Side-chain changes in a minibinder against a Flavobacterium response regulator

The binder covers a helix, the neighbouring strand and the connecting loop on a probable two-component system response regulatory protein from Flavobacterium. It has 67 residues, and lays a short strand along the target's strand and its own helices against the target's helix.

Target sequence: MHKTICIIDDDPILLFTLKHQIAKINQDIKLVCFKNGKEAFDYFNATVLEFPDVIFLDINMPVWDAWDFLNEWKKIKNTIATQIYILSSSINPKDVQISKKYQCVQSFLVKPISLDTLRIILND

Starting binder sequence: QYPYIFYGGDDNDDEIEEELVDYLVALKKSGSPEFKKQLKRLGEVLKDVDVEKFNKLFEKLEEKLNQ

Predicted structure:
Amino acid sequence: MHKTICIIDDDPILLFTLKHQIAKINQDIKLVCFKNGKEAFDYFNATVLEFPDVIFLDINMPVWDAWDFLNEWKKIKNTIATQIYILSSSINPKDVQISKKYQCVQSFLVKPISLDTLRIILND
Amino acid sequence: QYPYIFYGGDDNDDEIEEELVDYLVALKKSGSPEFKKQLKRLGEVLKDVDVEKFNKLFEKLEEKLNQ
């Protein structure tokens, strides 16, 4: 059995680097990548039974930002096991405080994500 | 295009790799100061993760810049 990780970020550097960082830690991981929250939401809303274990959610994206995604995500039943990590290039205290209002959000991370942090998140 | 789905150490990342190379090519051709910054960032992350993948990516980037 393998853990499923979702990445929602339109930054090509992050997508490529995070994919290879995760592969270095655990090669049994299924990785699902989206460039925006709307496409990610539509995908998981349609599949109902295959929610990811972890979502890495970029804070600023076209179409839907992180808050747009989180507002819709919390309406989906049976997603309580999914842990969401918000990604940002820098700490904005207002964004951190807003993120705390979403029980599905585990924490707020600054890019780039270190291998040590990823090992903790992936429980490896 | 999306979602891109990968399993394990799947080397089938040609589409993500191509998008990254195209992004870097566009930065270089536009004269953006971000080109060197992003290339350095990429190398620093990948040198501890998969230096061979970084080297192959850099070779593909050079090929596209010389077209």

All structures and binding effects here are computed rather than measured, and would need experimental testing. Each step alters the best binder so far, called the parent sequence, and is compared with it.

The first step is Val49Ala, in the binder's second helix, where valine touches target His20, Gln21, Lys24 and Leu115. The predicted consequence for complex formation is a large loss. Alanine reaches only Gln21, probably leaving this patch poorly covered.

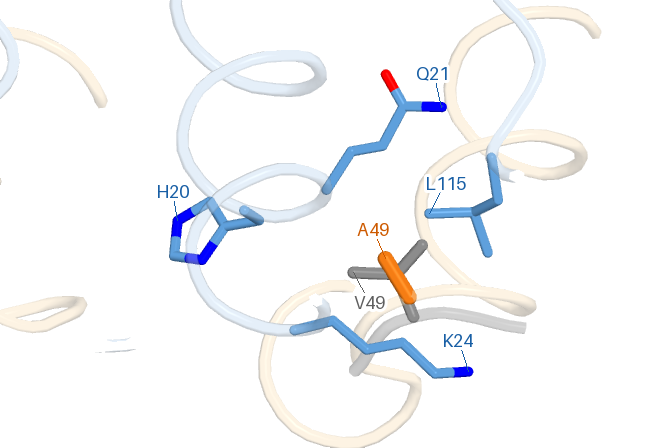
Val49Ala with target His20, Gln21, Lys24 and Leu115; close-ups show the old side chain in gray, the new one in orange and target residues in blue. The close-ups each come from a single predicted structure, whose polar contacts are dashed; some don't hold up in repeat predictions, and the text doesn't count them.

Ile16Met changes a first-helix residue that rests on target Phe16. When it is introduced, the modelled complex is tighter. Methionine keeps Phe16 and adds target Leu15 and Cys33, suggesting that a longer, flexible side chain better fills the space between helix and strand. Met16 joins the parent sequence.

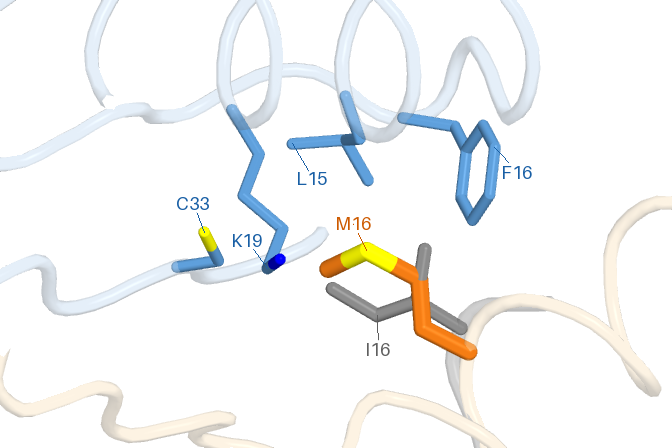
Ile16Met with target Leu15, Phe16, Lys19 and Cys33.

Ile5Val+Tyr7Gln alters a strand residue touching target Val32 and a loop residue touching target Lys30. Once these changes are made, the predicted interaction is essentially preserved. Both contacts persist with the smaller side chains, so the extra bulk seems unnecessary. The parent sequence is retained.

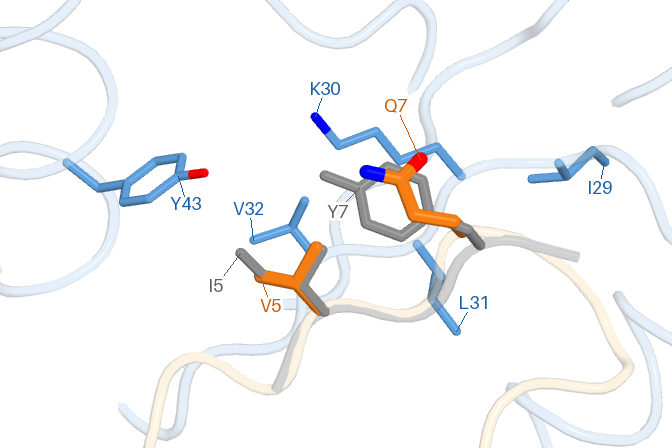
Ile5Val+Tyr7Gln with target Lys30, Leu31 and Val32.

Lys53Ser shortens a third-helix residue lying against target Phe16 and His20. With this change, the computed affinity stays about where it was. Serine only grazes His20, but binder Asp50 gains a hydrogen bond to that histidine, which may compensate. Lys53 stays.

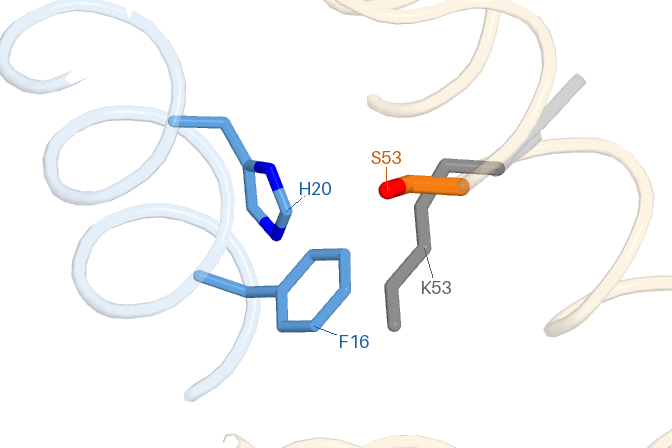
Lys53Ser with target Phe16 and His20.

Glu19Asp shortens the first-helix residue that forms a salt bridge with target Lys35. As far as predicted binding goes, it is roughly neutral. Aspartate makes no stable target contact, implying that the bridge contributes little. The change is not carried forward.

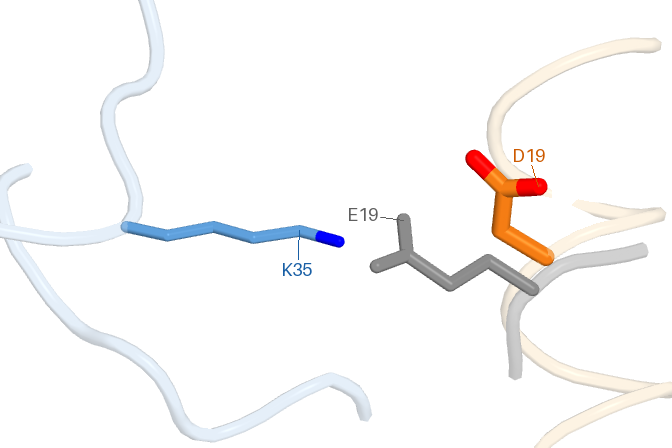
Glu19Asp with target Lys35.

Asp48Tyr replaces a second-helix residue that only brushes target Lys24 and Leu115. It makes little difference to modelled complex formation. Tyrosine merely skims Lys24, apparently finding no surface to bury its ring against, and is not kept.

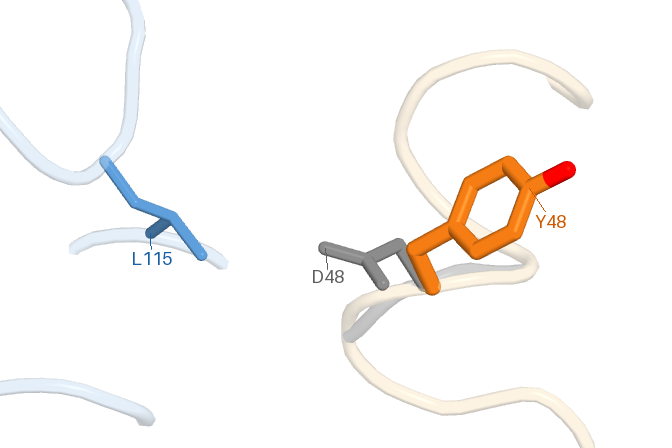
Asp48Tyr with target Leu115.

The next step is Gly9Ala+Val49Ala. Gly9, in the loop after the binder's strand, has a backbone hydrogen bond with target Gln27, while Val49 touches target His20, Gln21 and Lys24. With both introduced, the complex is predicted to be tighter. Ala9 nestles against target Ile22, Ala23, Gln27 and Leu31, and its backbone gains hydrogen bonds to Lys19 and Ile29. Ala49 retains His20 and Gln21. Since Val49Ala alone was unfavorable in an earlier parent sequence, the likely source of the gain is Ala9 filling a small hollow, although it is never tested alone. Both changes are carried forward.

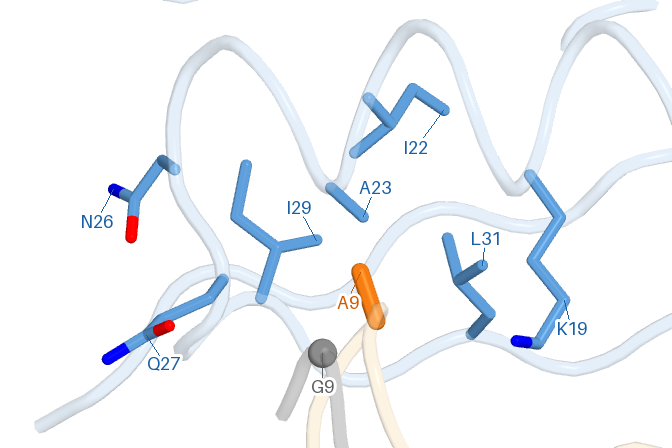
Gly9Ala with target Lys19, Ile22, Ala23, Gln27, Ile29 and Leu31.

Tyr4His+Glu19His changes a strand residue whose backbone pairs with target Cys33, along with the partner of target Lys35. Once these changes are made, the modelled interaction is severely undermined. His4 keeps the pairing, but His19 only brushes target Pro12, and binder Tyr2 loses target Leu15, Cys33 and Phe34. Losing the salt bridge was tolerated earlier, so the displacement of Tyr2 may matter more. Neither change is kept.

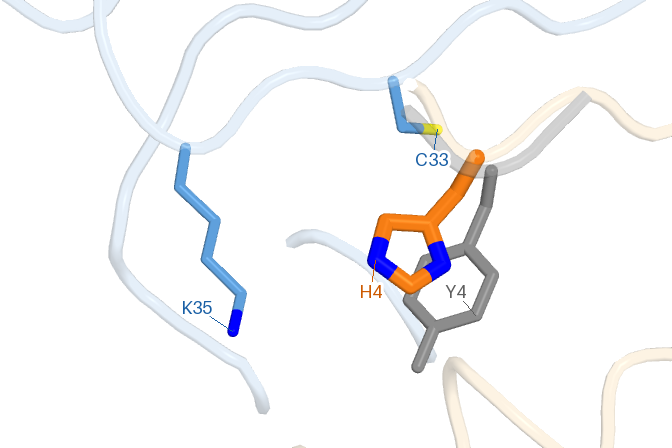
Tyr4His with target Cys33 and Lys35.

Asp13Leu replaces a loop residue that touches target Phe16, forms a salt bridge with Lys19 and hydrogen-bonds to His20. With it, the predicted affinity falls sharply. Leucine keeps only Phe16, and binder Ala9 loses target Lys19, Ile22 and Ala23. The carboxylate probably anchors the whole loop, and it stays in the parent sequence.

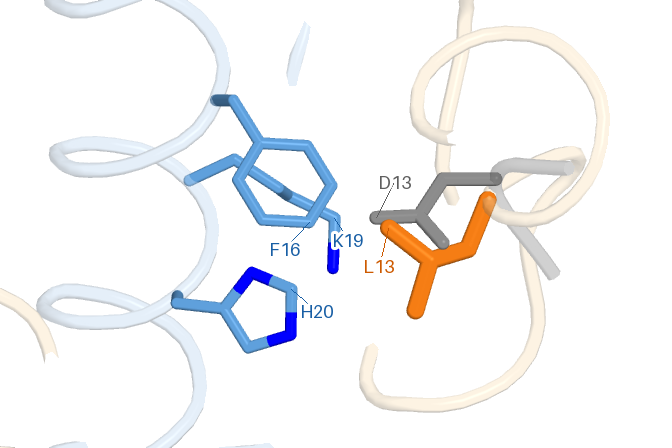
Asp13Leu with target Phe16, Lys19 and His20.

Tyr4Ser alters only the strand residue paired with target Cys33. For computed binding, it is detrimental. The backbone hydrogen bond survives, but binder Tyr2 loses target Leu15 and binder Met16 loses Cys33. The tyrosine ring may brace its neighbours, which would also fit the histidine variant. Tyr4 stays.

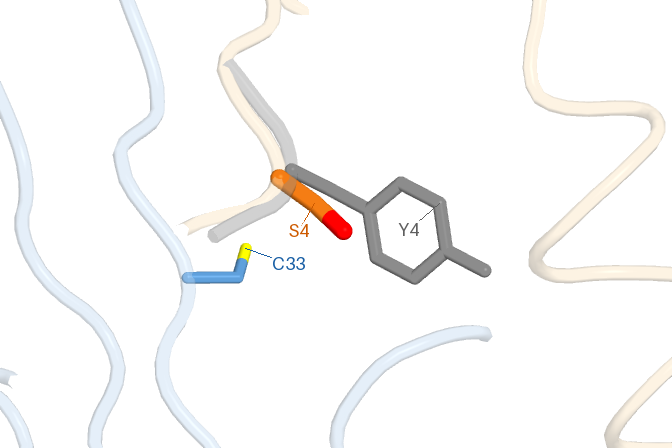
Tyr4Ser with target Cys33.

Ala9Trp enlarges the loop residue seated against target Ile22, Ala23, Gln27 and Leu31. The expected consequence for complex formation is a loss. Tryptophan contacts only Gln27, and binder Asp11 loses its hydrogen bond to target Lys19. The hollow appears too small for the ring, and alanine is retained.

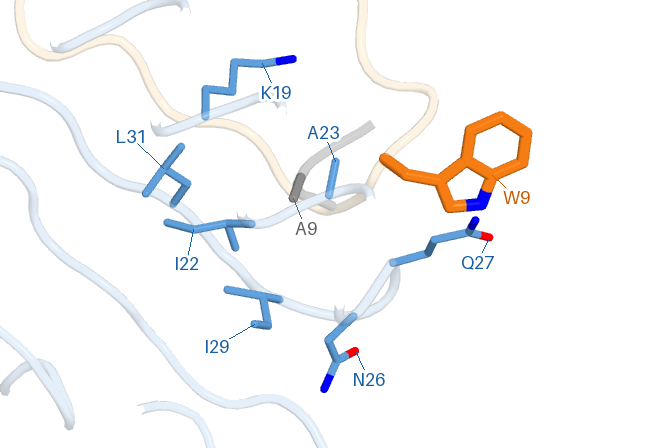
Ala9Trp with target Lys19, Ile22, Ala23, Gln27, Ile29 and Leu31.

Tyr2Val+Ala49Gln changes an N-terminal residue covering target Leu15, Cys33, Phe34 and Lys35, and the alanine beside target His20 and Gln21. When both are introduced, the modelled complex is weaker. Val2 has no lasting target contact, Gln49 shifts to target Lys24 and Leu115, and binder Ala9 loses part of its hold. Either change could be responsible, and both are dropped.

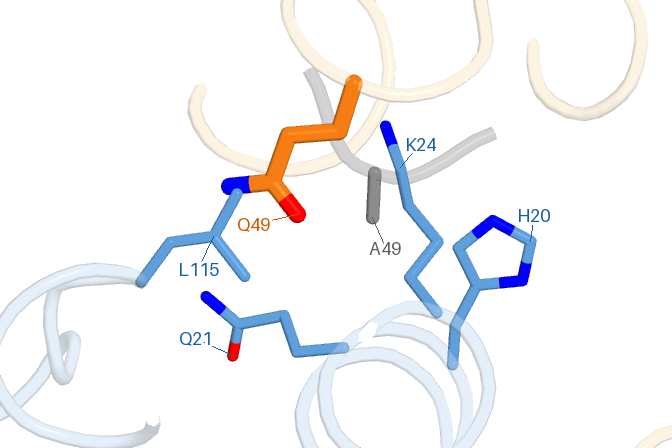
Ala49Gln with target His20, Gln21, Lys24 and Leu115.

Asp13Arg+Leu57Ile alters the acidic partner of target Lys19 and His20, and a third-helix residue on target Phe16. Once the pair is in place, the predicted interaction is greatly weakened. Ile57 still touches Phe16, whereas Arg13 makes no stable contact and binder Ala9 again loses contacts. In line with Asp13Leu, the missing carboxylate is the likely cause, perhaps compounded by repulsion from Lys19. The parent sequence stands.

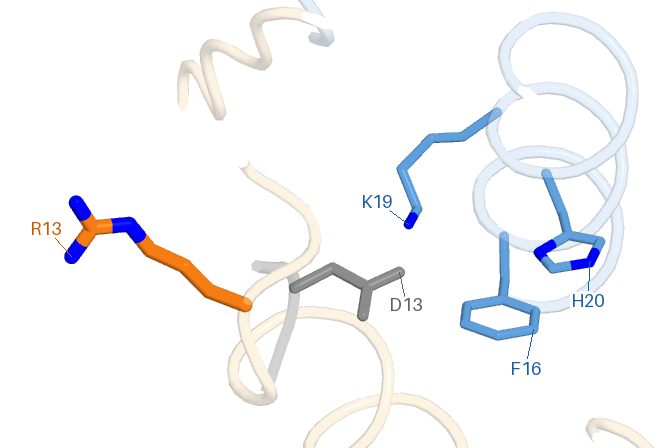
Asp13Arg with target Phe16, Lys19 and His20.

Pro3Met+Phe6Ser replaces a proline touching target Phe34 and a strand residue lying on target Lys19 and Leu31. With these changes, the computed affinity falls steeply. Met3 adds target Tyr43, Ser6 keeps only the backbone bond to Leu31, and binder Tyr2 moves away from target Leu15, Cys33 and Phe34. Lost aromatic packing and a rearranged N-terminus are both plausible causes. Neither change is adopted.

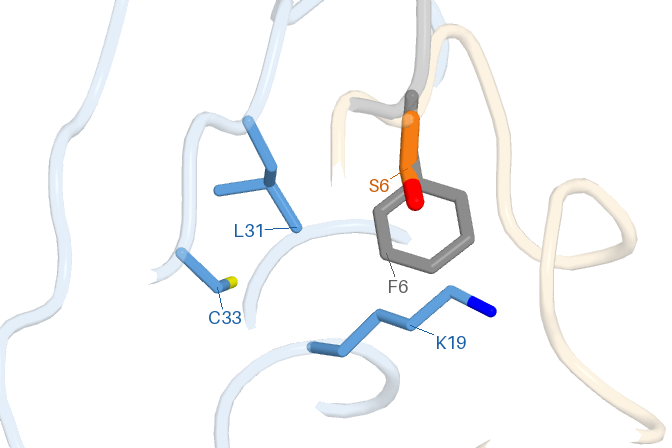
Phe6Ser with target Lys19, Leu31 and Cys33.

Phe6Trp+Glu19Trp enlarges that same strand residue on target Lys19 and Leu31 and replaces the acid paired with target Lys35. For predicted binding, the combination is strongly detrimental. Trp6 adds target Ala23 and Trp19 leans on Lys35, but binder Ala9 loses target Lys19 and Ile22. Trp6 may crowd the loop, though its effect is not isolated. The pair is discarded.

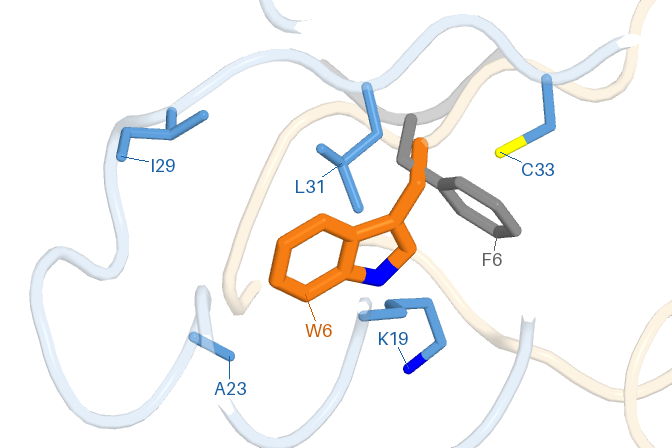
Phe6Trp with target Lys19, Ala23, Ile29, Leu31 and Cys33.

Asp11Ala+Ala49Gln changes a loop residue with a backbone hydrogen bond to target Lys19, and the alanine beside target His20 and Gln21. The modelled result is a large loss in complex formation. Ala11 scarcely reaches Lys19, Gln49 again moves to target Lys24 and Leu115, and binder Ala9 loses target Lys19, Ile22 and Ile29. Both Gln49 variants disturb Ala9, but neither isolates the cause. The parent sequence is unchanged.

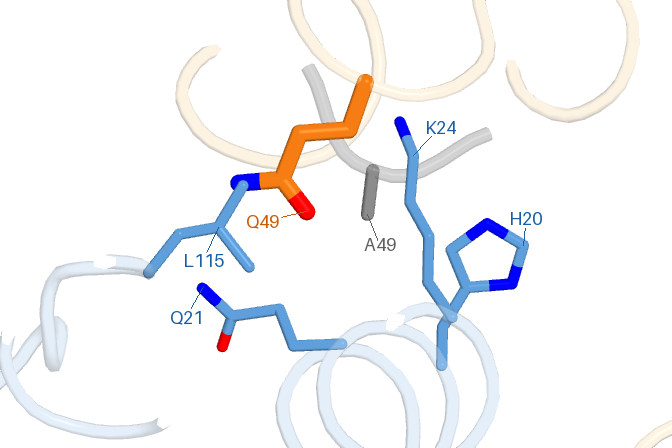
Ala49Gln with target His20, Gln21, Lys24 and Leu115.

The best design overall is Gly9Ala+Ile16Met+Val49Ala. It has a confidently modelled interface and is predicted to bind far better than the starting binder.

Final binder sequence: QYPYIFYGADDNDDEMEEELVDYLVALKKSGSPEFKKQLKRLGEVLKDADVEKFNKLFEKLEEKLNQ

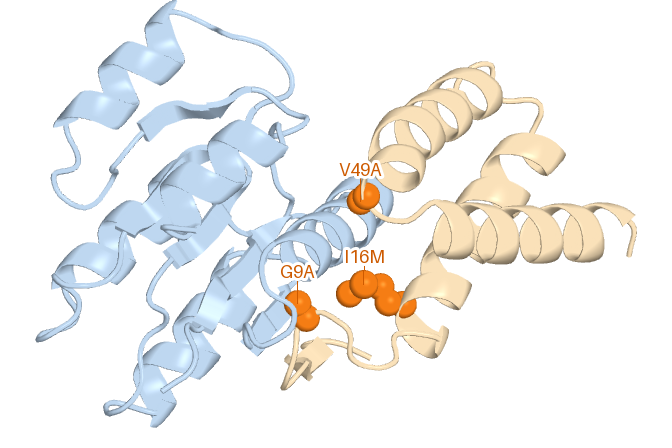
The final complex, with the target in pale blue, the binder in pale orange and side chains that differ from the start as orange spheres.

The predictions favor a binder with a small side chain at position 9, in the hollow by target Ile22, Ala23 and Leu31, and an acidic one at 13, facing target Lys19 and His20. They also favor a flexible hydrophobic residue at 16, reaching target Leu15, Phe16 and Cys33, and tyrosine at 4 in the paired strand. Binder Tyr2, Pro3, Phe6 and Asp11 seem worth keeping, though each is changed only in combination. Positions 5, 7, 48 and 53 tolerate the replacements tried, as does 19 with aspartate, while the preference at 49 is unresolved. The predictions argue against bulk at 9, a hydrophobic or positive residue at 13, a small one at 4, and new contacts that come at the cost of unseating the loop around Ala9.